Engineering a nanobody against a Bacillota core-binding domain protein

The target is a core-binding (CB) domain-containing protein from Bacillota, or possibly one domain of it: MATLLEKLEKAVQNKKINSPFTTRDLKQWIKSFKIIDNATGRAYADTYIEGFLSSSTEGSTSTKTDKKLRKMGTNPESYVF

The starting binder is a nanobody of 118 residues: QLQLVESGGGLVQAGGSLRLSCTASGSSYMMGWFRQGPGKEREFVASIEVIGGITYYADSVKGRFTISRDNAKNTLYLQMNSLKSEDTAVYYCAAWGSVPRESNVIHWGKGTRVTVSS

Co-folded model of the target and the binder:
Amino acid sequence: MATLLEKLEKAVQNKKINSPFTTRDLKQWIKSFKIIDNATGRAYADTYIEGFLSSSTEGSTSTKTDKKLRKMGTNPESYVF
Amino acid sequence: QLQLVESGGGLVQAGGSLRLSCTASGSSYMMGWFRQGPGKEREFVASIEVIGGITYYADSVKGRFTISRDNAKNTLYLQMNSLKSEDTAVYYCAAWGSVPRESNVIHWGKGTRVTVSS
Repeated sequence: MATLLEKLEKAVQNKKINSPFTTRDLKQWIKSFKIIDNATGRAYADTYIEGFLSSSTEGSTSTKTDKKLRKMGTNPESYVF
Repeated sequence: QLQLVESGGGLVQAGGSLRLSCTASGSSYMMGWFRQGPGKEREFVASIEVIGGITYYADSVKGRFTISRDNAKNTLYLQMNSLKSEDTAVYYCAAWGSVPRESNVIHWGKGTRVTVSS
């Protein structure tokens, strides 16, 4: 099953979302393409989405095994693969 | 190591235009412009996919700024029209790639200063 990060990476490659992207861009992409959690068949929780990019960044304190993003150091924060 | 050198900054009156340039010593998959105004944090301005030419803009600059690239000169441009005092900033060129993952390093130029007077 494709993870949210794997789906996002393909979306970037297929020009479905900006590079760099913000949490606002992530929310817009999820809404526009009706991205769901394939494991449950349900929408991702808002709180999960709010923290998703930060927790998927190299060097973050999250326990995730797949941390591929880097911060651009902007306000609002923006991320790249 | 990829090096980025910006130029074209200067003093301009509100409503005026400037064209920034960024010459790269190597290749990347994405390039973009960012800016940092006085007392502010850095913000995204515009980006371009080097090969495909797809462009993205911050809402604050849409319709006024145009990002482009001359592949023969390996040079990135930012055409800035209808300049406002809020556009006063140091403008930075950046380069990064999303593929291949192993080379996902962000490269930054030293910046070029743009001052928009009223």

Residues are numbered sequentially along each chain, not by an antibody scheme, and edited positions always belong to the binder. Every structure and binding effect here is computed rather than measured.

The site consists mostly of loops. Target P20, M72 and V80 form a nonpolar patch, covered by binder F34, F44, W96, I106 and W108. Around it, target K15, N18, S19 and R70 offer charged and polar groups.

1. This design changes I to N at position 54 and W to Q at position 96. In the parent sequence, I54 rests against target K15, while W96 hydrogen-bonds to target S19 and covers the nonpolar patch. With these edits, the target is predicted to find the binder a far looser partner. No reliable pose emerges. Both edits trade nonpolar surface for an amide, which probably costs packing.

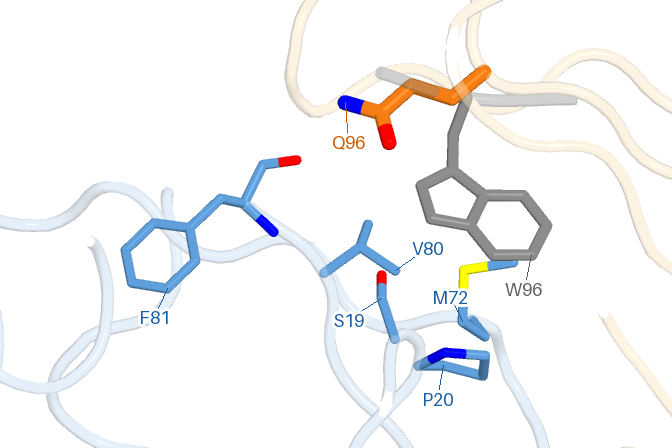
W to Q at position 96, overlaid on the parent pose near target S19, P20, M72 and V80, with the old side chain gray, the new one orange and target residues blue. Only one of the repeated predictions is pictured each time, with dashes for its possible hydrogen bonds; the description keeps to bonds found in a majority of the models.

2. The edits are S to N at position 47, E to W at position 49 and V to N at position 99. Binder S47 hydrogen-bonds to the backbone of target S19, E49 forms a salt bridge with target K15, and V99 has no steady contact. The model suggests that these edits greatly loosen binding relative to the parent sequence. The binder cannot be placed with confidence, perhaps because two larger side chains crowd the target loop around S19.

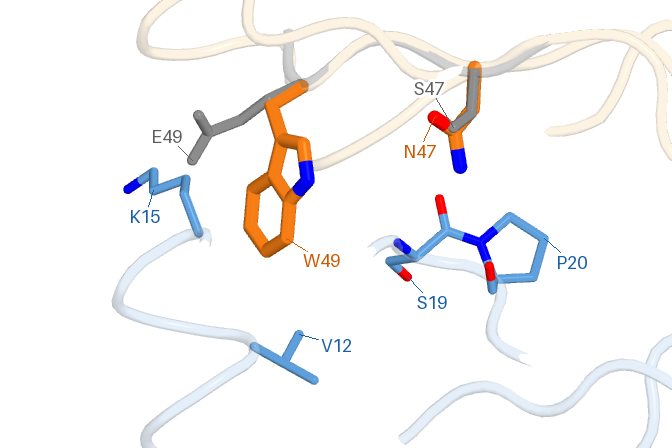
E to W at position 49 and S to N at position 47, overlaid on the parent pose near target K15, S19 and P20.

3. This design changes S to T at position 98, R to Y at position 101 and N to E at position 104. Of the old residues, only N104 steadily engages the target, hydrogen-bonding with its R70 and F81 and leaning on the latter. In prediction, the mutant looks like a large step backward. It has no dependable pose. One possible cause is that glutamate cannot replace asparagine as a hydrogen-bond donor to the target backbone.

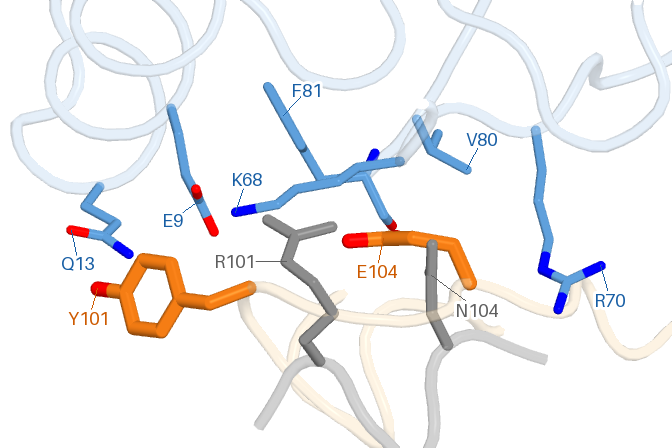
N to E at position 104 and R to Y at position 101, overlaid on the parent pose near target Q13, R70 and F81.

4. The edits are Y to D at position 56 and I to V at position 106. Binder Y56 lies against target N18, and I106 against target R70, M72 and V80. If these edits are made, the target is expected to hold the binder far more loosely. The complex is too uncertain to read. Replacing an aromatic ring with a short acid is the harsher change and the likelier cause, though neither edit is isolated.

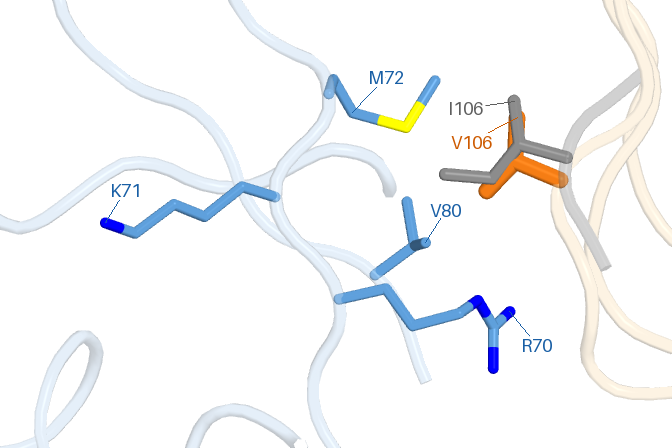
I to V at position 106, with target R70, K71, M72 and V80.

5. Here I to N at position 54 accompanies W to L at position 96 and E to R at position 102. Binder I54 touches target K15, W96 covers the nonpolar patch, and E102 has no lasting contact. Modeling suggests much looser binding than for the parent sequence. No clear pose forms. Leucine keeps position 96 nonpolar, so that property alone seems insufficient in this combination.

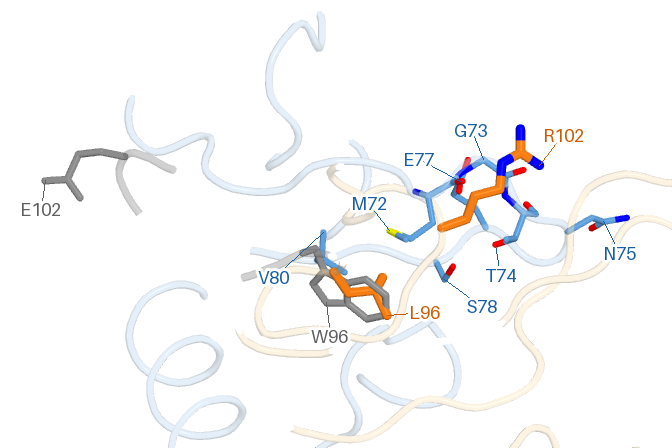
W to L at position 96 and E to R at position 102, overlaid on the parent pose near target M72, E77 and V80.

6. This design changes Y to D at position 56, S to Y at position 98 and N to Q at position 104. Binder Y56 meets target N18, N104 bonds to target R70 and F81, and S98 lacks a steady partner. The computed result looks like a major setback. Without a trustworthy pose the cause is unclear, though a second loss involving D56 casts further suspicion on that edit.

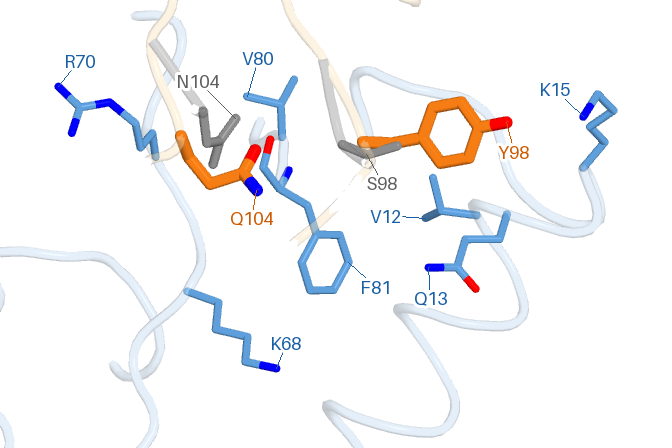
N to Q at position 104 and S to Y at position 98, with target Q13, K15, R70 and F81.

7. The edits are I to R at position 51 and S to N at position 98. Neither old residue touches the target consistently. With these edits, the target is predicted to find the binder a tighter partner. Neither new residue makes a steady contact either, so the contacts do not explain the gain. Both edits pass into the parent sequence.

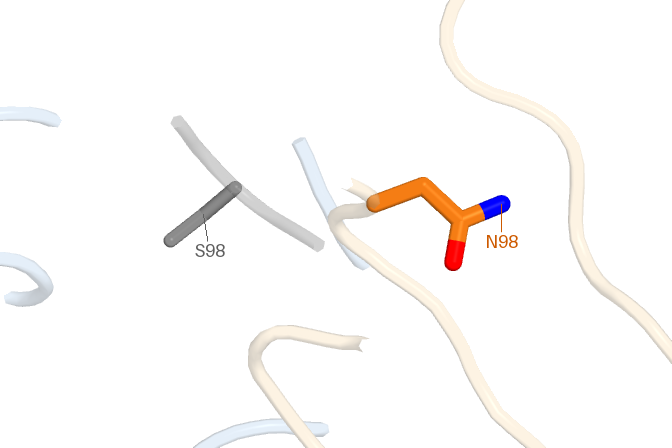
S to N at position 98, with the earlier binder overlaid on the new pose and no target residue near enough to draw.

8. This design changes W to Y at position 96 and S to G at position 103. Binder W96 bonds to target S19 and covers target P20, M72 and V80, while S103 has no regular contact. The modeled complex suggests much looser binding than for the parent sequence. Y96 covers the same patch and bonds to the backbone of target S19, so the contacts hardly explain the loss. The smaller ring may fit less well, or glycine may make the binder loop too flexible.

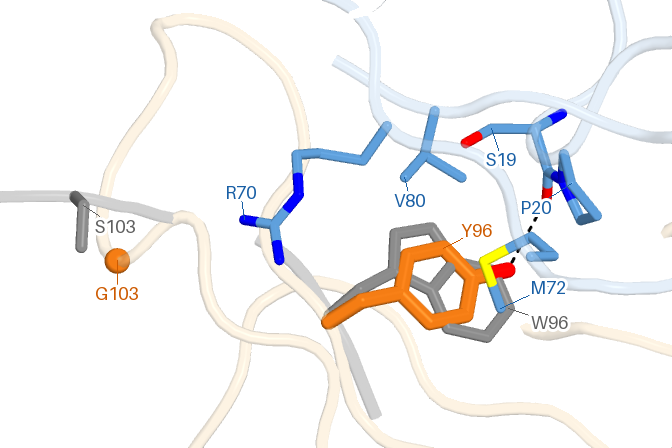
W to Y at position 96 and S to G at position 103, with target S19, P20, M72 and V80.

9. The edits are E to Y at position 49, I to N at position 54 and W to Q at position 96. Binder E49 and I54 both engage target K15, and W96 sits on the nonpolar patch. In prediction, this mutant looks far worse. It finds no convincing pose. The likely cause is the pair of edits shared with design 1, which leaves the effect of Y49 unknown.

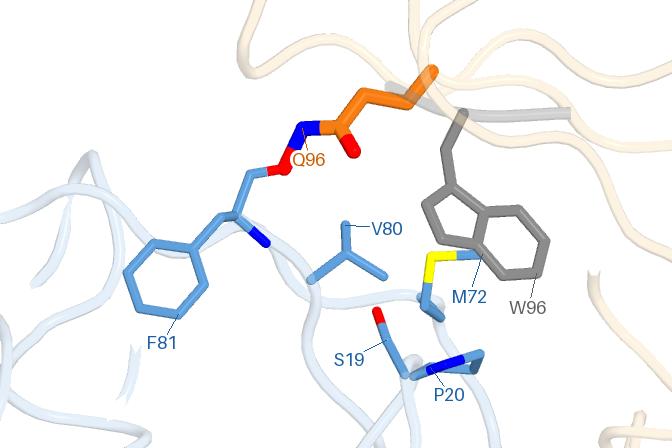
W to Q at position 96, with target S19, P20, M72 and V80.

10. This design changes I to W at position 54, W to L at position 96 and N to W at position 104. Binder I54 touches target K15, W96 covers the patch, and the N104 backbone bonds to target R70. With these edits, the target is expected to find a far looser partner. The binder's placement is uncertain. Adding tryptophans elsewhere apparently does not make up for removing W96, and their bulk may itself interfere.

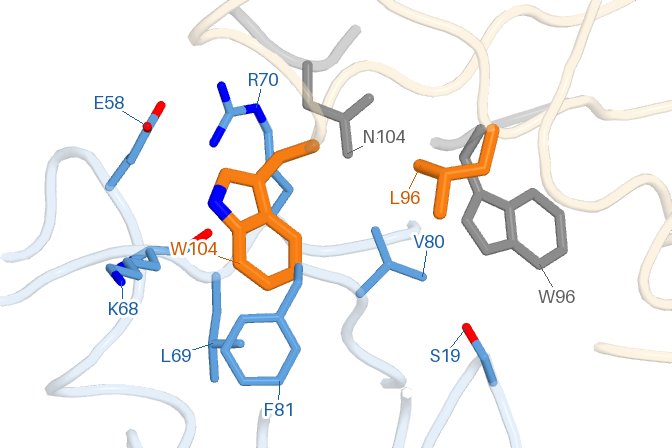
N to W at position 104 and W to L at position 96, overlaid on the parent pose near target S19, R70, V80 and F81.

11. The edits are S to Y at position 47, W to Q at position 96 and S to K at position 103. Binder S47 and W96 both bond to target S19, W96 also covers the patch, and S103 has no steady partner. The model suggests that binding loosens sharply relative to the parent sequence. No pose is reliable. Tyrosine may not fit where serine approaches the target backbone, and glutamine lacks the broad face of tryptophan.

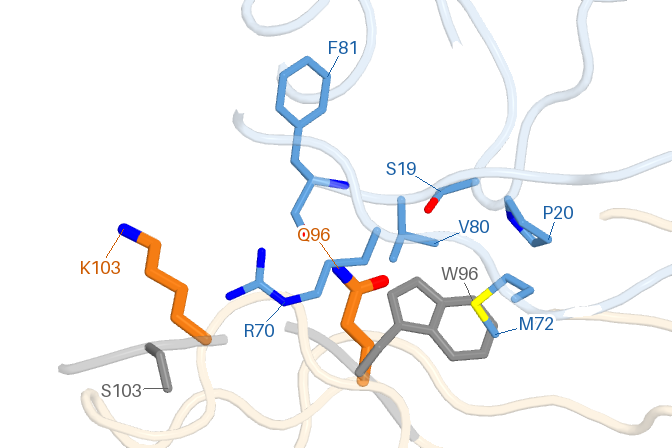
W to Q at position 96 and S to K at position 103, overlaid on the parent pose near target S19, R70 and M72.

12. This design changes M to F at position 30, E to Y at position 49 and I to A at position 106. Binder M30 touches target S19, E49 pairs with target K15, and I106 lies against target R70, M72 and V80. The computed mutant looks like an improvement, and all three edits join the parent sequence. The pose shifts. F30 reaches target M72 and V80 as well as S19. Y49 gives up the salt bridge but rests on target S19, hydrogen-bonding to it and to the backbone of target F81. A106 still touches target M72 and forms a backbone-to-backbone hydrogen bond with target K71. Binder Y29 gains contacts with target R70 and F81, while binder E41 and R42 lose hydrogen bonds to the target loop from M72 to N75. Plausibly, alanine lets the backbones approach while phenylalanine takes over packing on the patch, but no single edit can be credited.

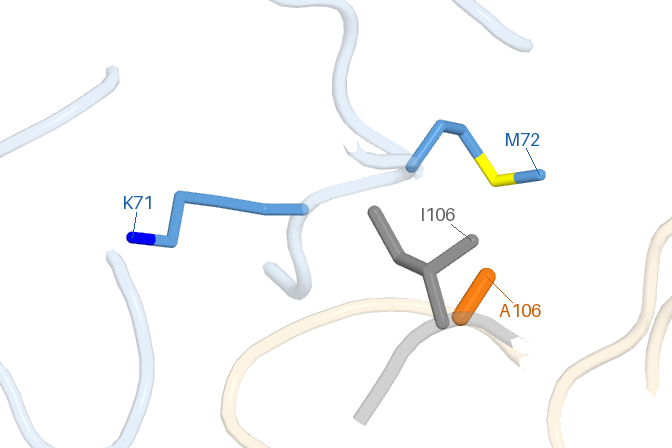
I to A at position 106, with the earlier binder overlaid on the new pose near target K71 and M72.

13. The edits are F to M at position 30, I to N at position 54 and A to I at position 106. Binder F30 touches target S19, M72 and V80, I54 touches target K15, and A106 engages target K71 and M72. If these edits are made, the target is predicted to hold the binder far more loosely. The pose moves, leaving M30 with only target V80. I106 keeps target M72 but loses the backbone bond, and N54 still meets target K15. Binder Y29 also loses its packing. This suggests that Y49 needs the support of F30 or A106, although N54 clouds the comparison.

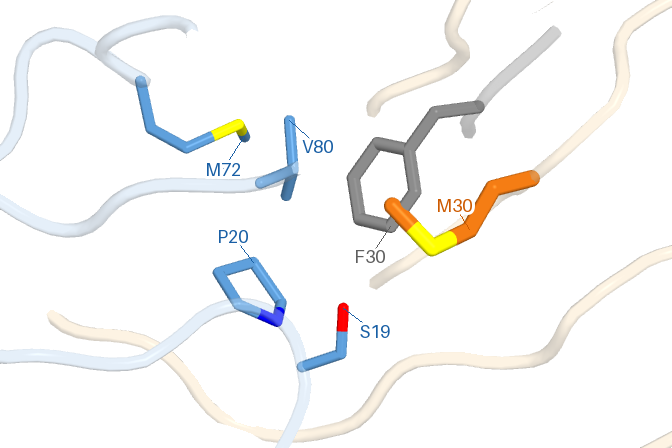
F to M at position 30, with target S19, P20, M72 and V80.

14. This design changes Y to L at position 49, I to Y at position 54 and R to K at position 101. Binder Y49 bonds to target S19 and F81, and I54 touches target K15. R101 now forms a salt bridge with target E58, near the like charge of target R70. The modeled complex suggests looser binding than for the parent sequence. L49 only grazes target V12 and S19, Y54 only grazes target Q13 and K15, and binder Y29 loses target F81. Because K101 preserves both charge interactions, the loss probably comes from position 49, where leucine has no hydroxyl, or from position 54.

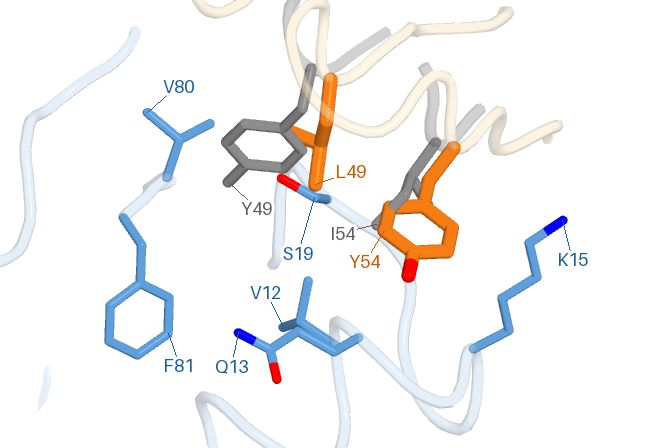
Y to L at position 49 and I to Y at position 54, with target V12, Q13, K15, S19 and F81.

15. The edits are F to Y at position 30, V to F at position 105 and A to F at position 106. Binder F30 touches target S19, M72 and V80, V105 lies against target K71 and G73, and A106 engages target K71 and M72. In prediction, the mutant looks like a large step backward. In a shifted pose, Y30 keeps only target S19, F105 merely brushes target R70, and F106 touches target M72 without the backbone bond. Binder E41 and R42 gain bonds to target N75, but binder Y29 loses target R70 and F81. The added bulk probably holds the backbones apart, and a hydroxyl may suit the nonpolar patch poorly.

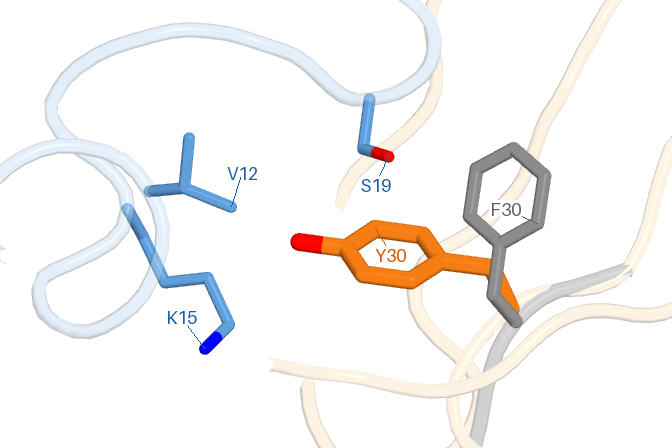
F to Y at position 30, with the earlier binder overlaid on the new pose near target V12, K15 and S19.

16. This design changes F to A at position 30, Y to E at position 49 and W to Y at position 96. Binder F30 sits on the patch, Y49 bonds to target S19 and F81, and W96 now lies along target R70 and K71, bonding to the latter's backbone. With these edits, the target is expected to find a far looser partner. No credible pose remains. Shrinking three aromatic side chains at once probably removes too much contact surface.

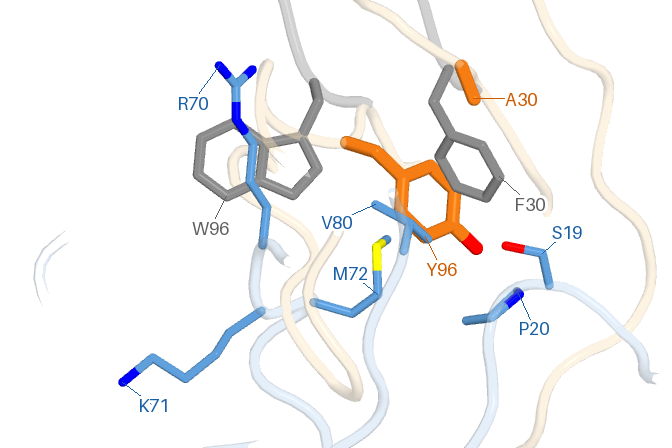
W to Y at position 96 and F to A at position 30, overlaid on the parent pose near target S19, R70, K71 and M72.

Design 12 is the best overall, with a confidently modeled interface and far better predicted binding than the start. It carries F30, Y49, R51, N98 and A106: QLQLVESGGGLVQAGGSLRLSCTASGSSYFMGWFRQGPGKEREFVASIYVRGGITYYADSVKGRFTISRDNAKNTLYLQMNSLKSEDTAVYYCAAWGNVPRESNVAHWGKGTRVTVSS

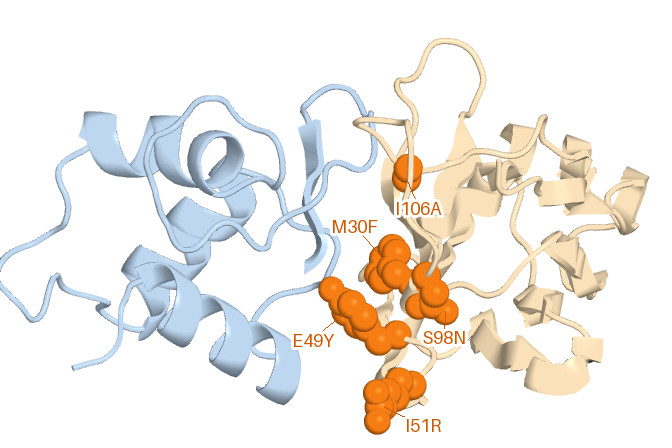
The final complex, with the target pale blue, the binder pale orange and side chains that differ from the start as orange spheres.

The predictions favor a binder that surrounds target P20, M72 and V80 with aromatic rings, here F30, F34, F44 and W108. At the edges, they favor tyrosines that both pack and hydrogen-bond: Y29 at target R70 and F81, Y49 at target S19 and F81, and Y56 between target V12 and S19. Small residues, S47 and A106, appear to suit places where the target backbone comes close. Binder I54 rests on target K15, W96 and V105 lie along the target loop from R70 to G73, and a positive charge at position 101 pairs with target E58.

The predictions disfavor every design that replaces W96 or I54, enlarges S47, puts an acid at position 56 or crowds positions 105 and 106 with rings. Because those edits always come with others, these are cautions about combinations. For the same reason, the modeled gain argues for keeping F30, Y49 and A106 together.